# Reading a nanobody interface, swap by swap

Target, the FAD-binding FR-type domain of Lodderomyces elongisporus NADH-cytochrome b5 reductase 1: DKFQKFPLISKTQVSHNSAIYRFGLPNPTDTLNLPIGQHISIGTIIDGKEVVRSYTPISLGDQQGHFDLLIKTYENGNISRHVAEKQVGDFVEIRGPKGFFTYT

Starting binder, a 124-residue nanobody: QVQLVESGGGLVQAGGSLRLSCAASRRLTYRDLMAWFRQAPGKEREFVAKILIASDTATYGDSVKGRFTISRDKGKNTVYLQMDSLKPEDTAVYYCAARDLFDGRFSEDDFKYWGQGTQVTVSS

In silico complex, binder last:
């Protein structure tokens, strides 16, 4: 429901404009609580306005310690470019359905 | 809580190499982001390299890319900075730094724990 910060822990290029972005969870045994068919959203502020785009993780629902997004970067895609600019260790703001993950 | 102690600094001729070590007071874990910074007299502190323990992924500052390598031994509490093709401009005090990867209060270049530094001097 609200945006939470997740660190980018790896990026694997799969084509000239697509990559798998792996985001870490605080404990290596953590999992997301994301029901099948639901999505998460990446958000940021561009020119003072919130911009948001939804993605379905490609990692399995029982994957521990991280979740993965396959993102194609579009020339005029605000979120895909925002994510493509991140370095390992940078945070990305992500939200999902209520209770999809609780820090602490 | 972690204490960091750098070693391996010294005087070296231009074109030479040095290897710096950073010993942490505890085992490095999945949550640790480790980095090297440097500061020359009269200049602002500069990012050199960082390594994410969770993935062993390294990132470098533009001024050292291709010449410096950050690494660590798995299962150990030591991070290394191999410095090759050294230039007089690399002369600085080199600092090891660490933070919790998941502490959202810190941005990408903000680190919580710092060592005392080790002097590297590159003569022409």
């Amino acid at each position: 429901d609200k945006f939470q910060k997740f660190p980018l822990i790896s990026k694997t290029q799969v084509s000239h404009n697509s990559a798998i972005y792996r985001f870490g969870l605080p404990n290596p045994t953590d999992t997301l609580n994301l029901p099948i068919g639901q999505h998460i959203s990446i958000g940021t502020i561009i020119d003072g306005k919130e911009v948001v785009r939804s993605y379905t993780p490609i990692s399995l629902g029982d994957q521990q310690g991280h979740f993965d997004l396959l993102i194609k970067t579009y020339e005029n895609g605000n979120i895909s470019r925002h994510v493509a600019e991140k370095q390992v260790g940078d945070f990305v703001e992500i939200r999902g359905p209520k209770g999809f993950f609780t820090y602490t | 809580q972690v204490q960091l102690v750098e070693s391996g600094g010294g005087l070296v001729q231009a074109g030479g190499s040095l290897r710096l070590s950073c010993a942490a007071s505890r085992r490095l874990t999945y949550r640790d982001l480790m980095a090297w910074f440097r500061q020359a007299p009269g200049k602002e502190r500069e990012f050199v390299a960082k390594i994410l323990i969770a993935s062993d992924t390294a990132t470098y500052g533009d001024s050292v890319k291709g010449r410096f390598t950050i690494s660590r031994d798995k299962g150990k509490n030591t991070v290394y900075l191999q410095m090759d093709s050294l230039k007089p401009e690399d002369t600085a005090v080199y600092y090891c730094a660490a933070r919790d990867l998941f502490d959202g209060r810190f941005s990408e270049d903000d680190f919580k724990y710092w060592g005392q530094g080790t002097q590297v001097t590159v003569s022409s």

The site spans target strands bearing Lys5, Pro7, Ile9 and Gly89 to Phe91, plus loops including Leu25 to Pro28 and Gln87 to Val88. Numbering runs sequentially along each chain, with no antibody scheme.

All structures and outcomes here come from computation, and none from experiment. Each step makes one or more swaps in the parent sequence, the best binder so far.

## Contacts along the Pro26 loop and Val88

Q: Step 1 combines Thr57Trp and Phe102Leu. Thr57 rests on target Val88, while Phe102 covers target Pro7, Gly24, Leu25 and Pro26. Is the variant predicted to at least equal the parent?

A: No, it falls far short, with no reliable pose. Tryptophan may crowd its spot, or leucine may cover too little surface, but the effects cannot be separated.

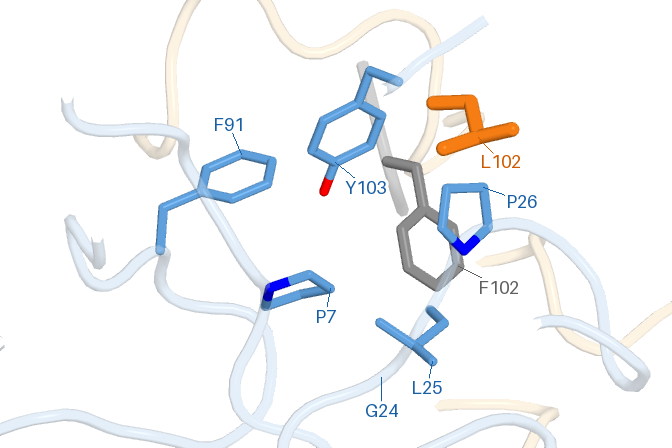
Phe102Leu overlaid on the parent's pose near target Pro7 and Gly24 to Pro26, with the old side chain gray, the new one orange and target residues blue. Dashes in these pictures mark polar contacts in a single prediction; the description keeps to bonds found in a majority of the models.

Q: Tyr30, in CDR1, lies against target Pro26, Asn27 and Pro28. In step 2, does Tyr30Lys help or hurt?

A: It hurts predicted binding badly, and the binder cannot be placed with confidence. A thin, flexible lysine probably cannot replace a flat group against this proline-rich loop.

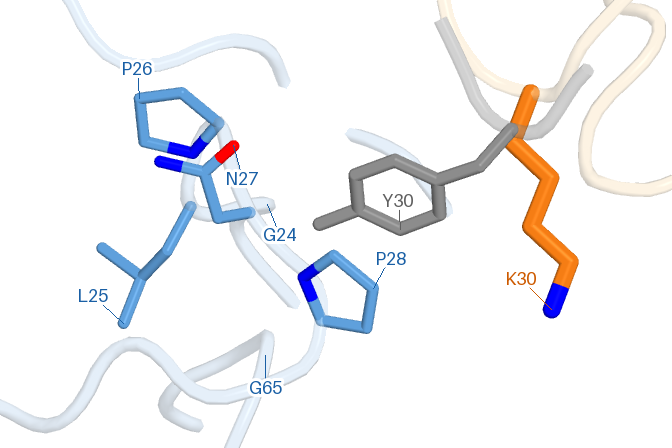
Tyr30Lys beside target Gly24 to Pro28 and Gly65.

Q: Step 3 pairs Met34Ile with Thr57Ser. Met34 has no lasting target contact, and Thr57 touches target Val88. Is this a stronger binder, a weaker one or no change?

A: A stronger binder, by prediction, and both swaps enter the parent sequence. Ser57 still touches Val88 and hydrogen-bonds to the backbone of target Ile9. Binder Ser55 now packs against Ile9, and binder Thr59 against target Gln87. Losing a methyl may let CDR2 settle closer, but Ile34, though making no steady contact, could also contribute.

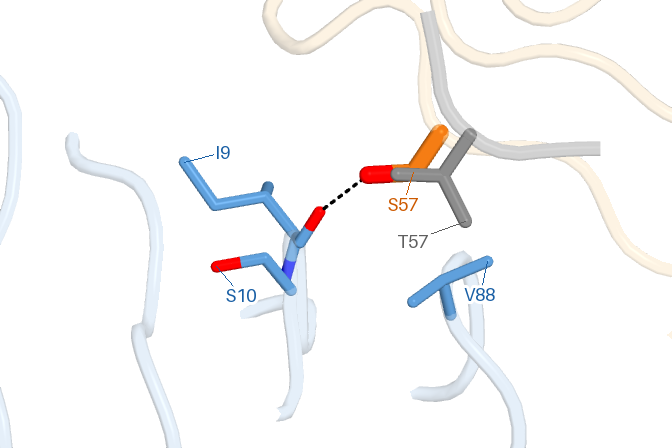
Thr57Ser with target Ile9, Ser10 and Val88.

## CDR3 and CDR1 across the site

Q: Phe106 only grazes target Phe91. Does Phe106Leu, step 4, damage the interface?

A: Yes, predicted binding suffers. Leu106 makes no steady contact. Binder Glu108 gains a salt bridge to target Lys5 and packing on Phe91, but binder Lys50 and Ser57 lose their hydrogen bonds to the target backbone, and Ser55 leaves target Ile9. This suggests an indirect shift in how the binder sits.

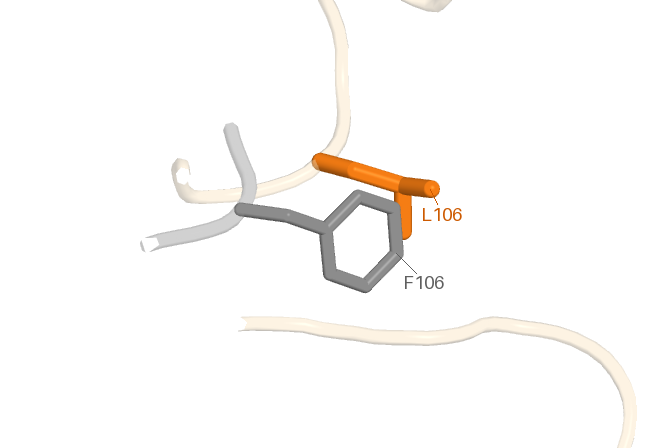
Phe106Leu, with no target residue near enough to draw.

Q: Step 5 is Phe102Gln, replacing the ring that covers target Pro7 and Gly24 to Pro26. Does it match or beat the parent?

A: No, it is predicted to be far weaker, and no dependable pose emerges. A polar amide is probably a poor partner for this largely nonpolar patch.

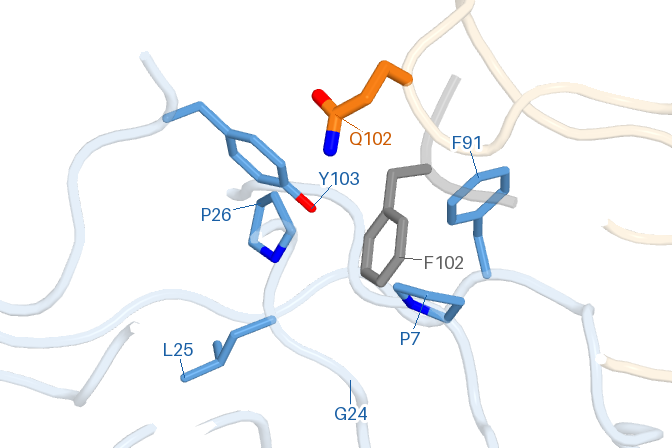
Phe102Gln superimposed on the parent's pose, with target Pro7, Gly24 to Pro26, Phe91 and Tyr103.

Q: In the current parent, Tyr30 hydrogen-bonds to the backbone of target Leu25 and Gly65 and leans on Asn27 and Pro28. Does step 6, Tyr30Phe, help or hurt?

A: It hurts greatly in the model. Phe30 packs along target Pro26 to Pro28, but the hydrogen bonds go with the hydroxyl. Binder Ser55's packing on target Ile9 and Ser57's bond to it also vanish. A ring alone seems insufficient here.

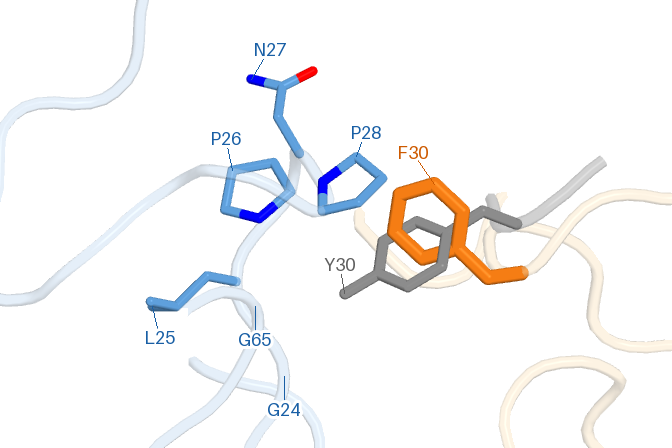
Tyr30Phe next to target Gly24 to Pro28 and Gly65.

Q: Leu101 sits on target Pro7. Where does step 7, Leu101Phe, belong: stronger, weaker or unchanged?

A: Much weaker, as computed, with no trustworthy placement. Both side chains are hydrophobic, so the likely problem is shape, with a rigid ring fitting poorly where branched leucine sits.

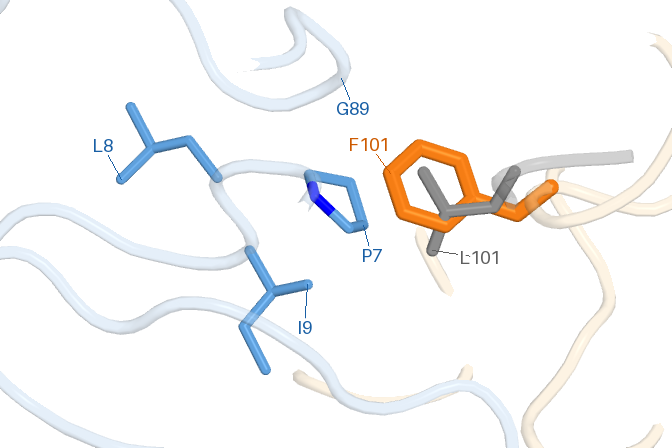
Leu101Phe with target Pro7, Leu8, Ile9 and Gly89.

Q: Glu108 touches target Asp90, putting like charges close together. Does step 8, Glu108Asp, harm the interface?

A: No, binding is expected to hold, and the parent stays. Asp108 makes the same contact with the same charge, so shortening it probably leaves any repulsion in place.

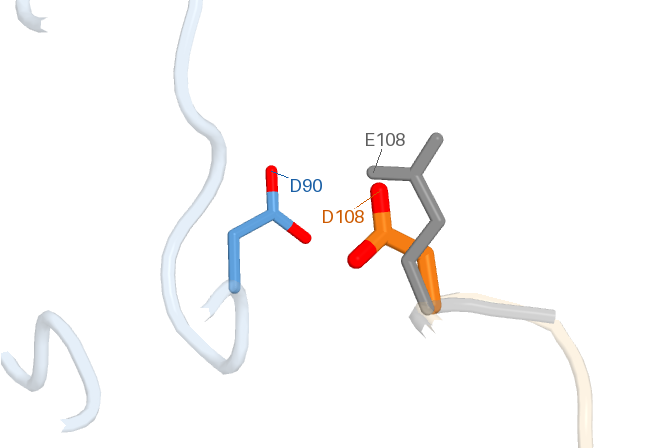
Glu108Asp beside target Asp90.

Q: Step 9, Phe102Asn, changes the residue lying over target Pro7 and Gly24 to Pro26. Is it at least as good as the parent?

A: No, the prediction puts it far behind and yields no convincing pose. Asparagine is polar like glutamine and shorter still, so it likely leaves the patch poorly covered.

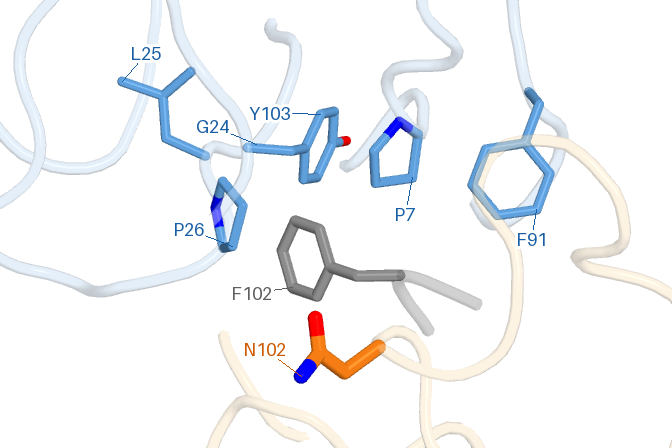
Phe102Asn laid onto the parent's pose, near target Pro7, Gly24 to Pro26, Phe91 and Tyr103.

## The Leu25 backbone and the Pro7 to Ile9 strand

Q: Tyr30 bonds to the backbone of target Leu25 and Gly65 and packs against Asn27 and Pro28. Does Tyr30Arg, step 10, help or hurt?

A: It helps predicted binding and joins the parent sequence. Arg30 keeps those contacts and adds a hydrogen bond to the backbone of target Pro26, while binder Arg31 loses its own bond there. Binder Glu108 also gains packing on target Phe91. Arginine's guanidinium is both flat and a hydrogen-bond donor, a combination that tyrosine shares and lysine and phenylalanine lack, which may explain the pattern.

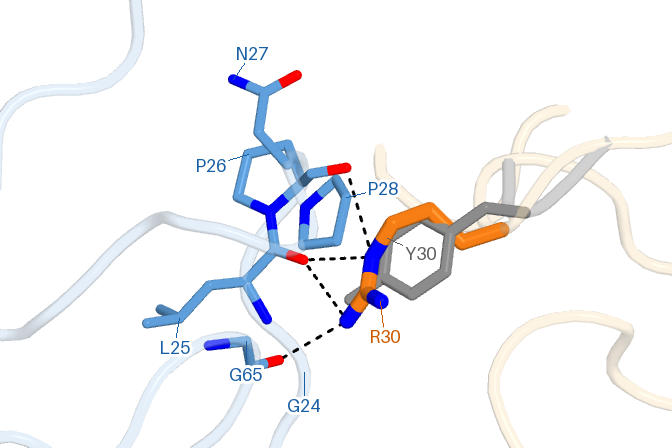
Tyr30Arg against target Gly24 to Pro28 and Gly65.

Q: Ala54, in CDR2, has no consistent contact with the target. Is step 11, Ala54Ile, stronger, weaker or unchanged?

A: It is predicted to be stronger and is carried forward. Ile54 reaches target Ile9, probably burying hydrophobic surface that alanine is too short to cover.

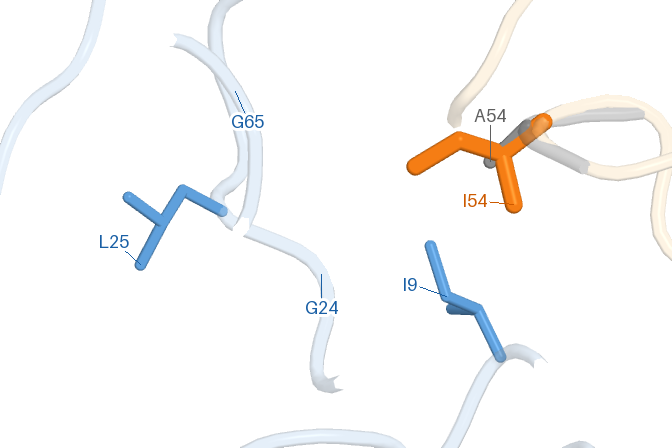
Ala54Ile with target Ile9, Gly24, Leu25 and Gly65.

Q: Phe102 still spans target Pro7 and Gly24 to Pro26. Does step 12, Phe102Ser, damage the interface?

A: Yes, modelled binding suffers severely and the pose becomes uncertain. Small, polar serine presumably supplies almost none of the ring's packing.

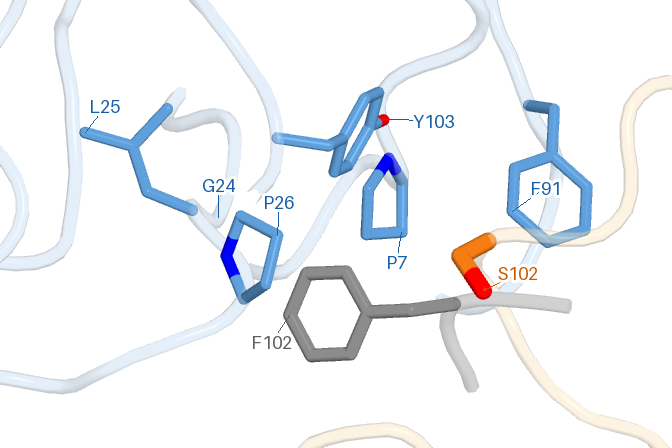
Phe102Ser set on the parent's pose, among target Pro7, Gly24 to Pro26, Phe91 and Tyr103.

Q: Leu101 now touches target Pro7 and Gly89. Does step 13, Leu101Asn, at least equal the parent?

A: No, it is computed to be far worse, without a credible pose. Asparagine is close to leucine in size but polar. Taken with the phenylalanine result, this suggests that both shape and hydrophobicity matter.

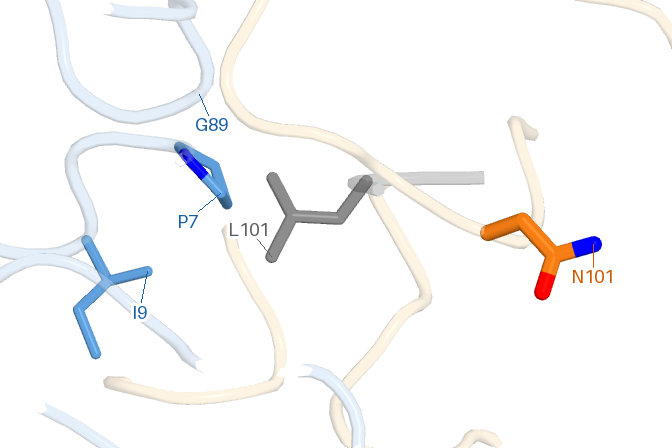
Leu101Asn overlaid on the parent's pose, with target Pro7, Ile9 and Gly89.

## Around Ser10 and Phe91

Q: Ser57 hydrogen-bonds to the backbone of target Ile9 and touches Val88. Does step 14, Ser57Asp, help or hurt?

A: Neither, by prediction, so serine stays. Asp57 loses the hydrogen bond but packs against target Ser10 and Val88. That bond appears dispensable, or the new contact makes up for it.

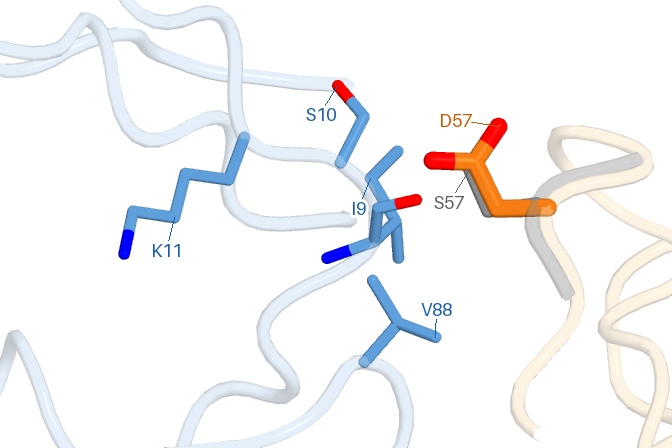
Ser57Asp near target Ile9, Ser10, Lys11 and Val88.

Q: Step 15 applies Phe106Leu to the current parent, where Phe106 again just brushes target Phe91. Stronger, weaker or no change?

A: Little change is predicted, and the swap is not kept. Leu106 also brushes Phe91, while binder Arg99 loses its bond to the backbone of target Gly89 and binder Glu108 comes off Phe91. The swaps at 30 and 54 may cushion what was costly in step 4, though the contacts do not settle this.

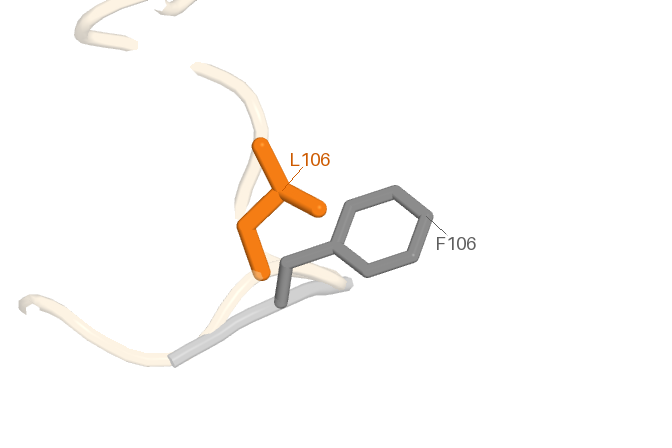
Phe106Leu, with no target residue within drawing range.

Q: The backbone of Gly104 hydrogen-bonds to target Lys5. Does step 16, Gly104Ser, harm the interface?

A: No, predicted binding holds about level, and the parent is unchanged. Ser104 gives up the hydrogen bond and packs against target Lys5 and Phe91, apparently an even trade.

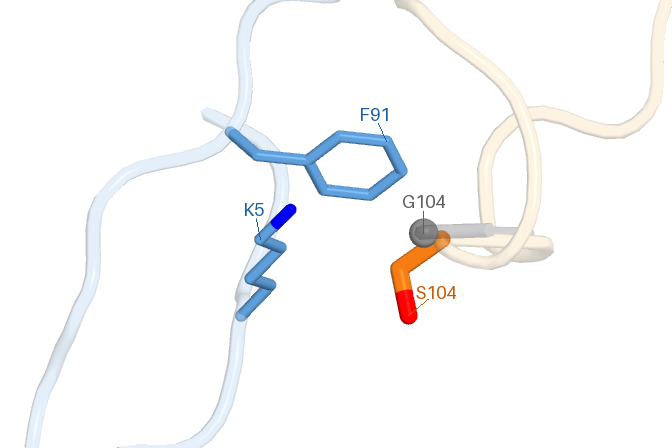
Gly104Ser with target Lys5 and Phe91.

## The whole interface

The best design carries Tyr30Arg, Met34Ile, Ala54Ile and Thr57Ser. It has a confidently modelled interface and is predicted to bind far better than the starting nanobody.

Final sequence: QVQLVESGGGLVQAGGSLRLSCAASRRLTRRDLIAWFRQAPGKEREFVAKILIISDSATYGDSVKGRFTISRDKGKNTVYLQMDSLKPEDTAVYYCAARDLFDGRFSEDDFKYWGQGTQVTVSS

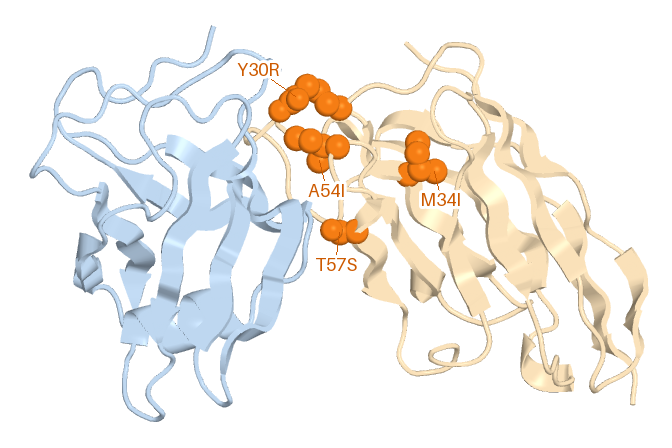
The final complex, with the target pale blue, the binder pale orange and side chains that differ from the start as orange spheres.

The predictions favor nonpolar packing around target Pro7: phenylalanine at binder position 102, reaching across Gly24 to Pro26, and leucine at 101. At 30 they favor a flat side chain that donates hydrogen bonds to the target backbone around Leu25 and Gly65, with arginine ahead of tyrosine. Target Ile9 is best met by a hydrophobic residue such as isoleucine at 54, while small serine or aspartate suits 57.

Binder Lys50, Leu52 and Arg99 also engage target Gln87 to Gly89 in the model, but remain untested. Positions 104 and 108 tolerate the modest swaps tried, and leucine at 106 is neutral or harmful depending on the parent. The predictions argue against polar replacements at 101 or 102, phenylalanine at 101, and lysine or phenylalanine at 30.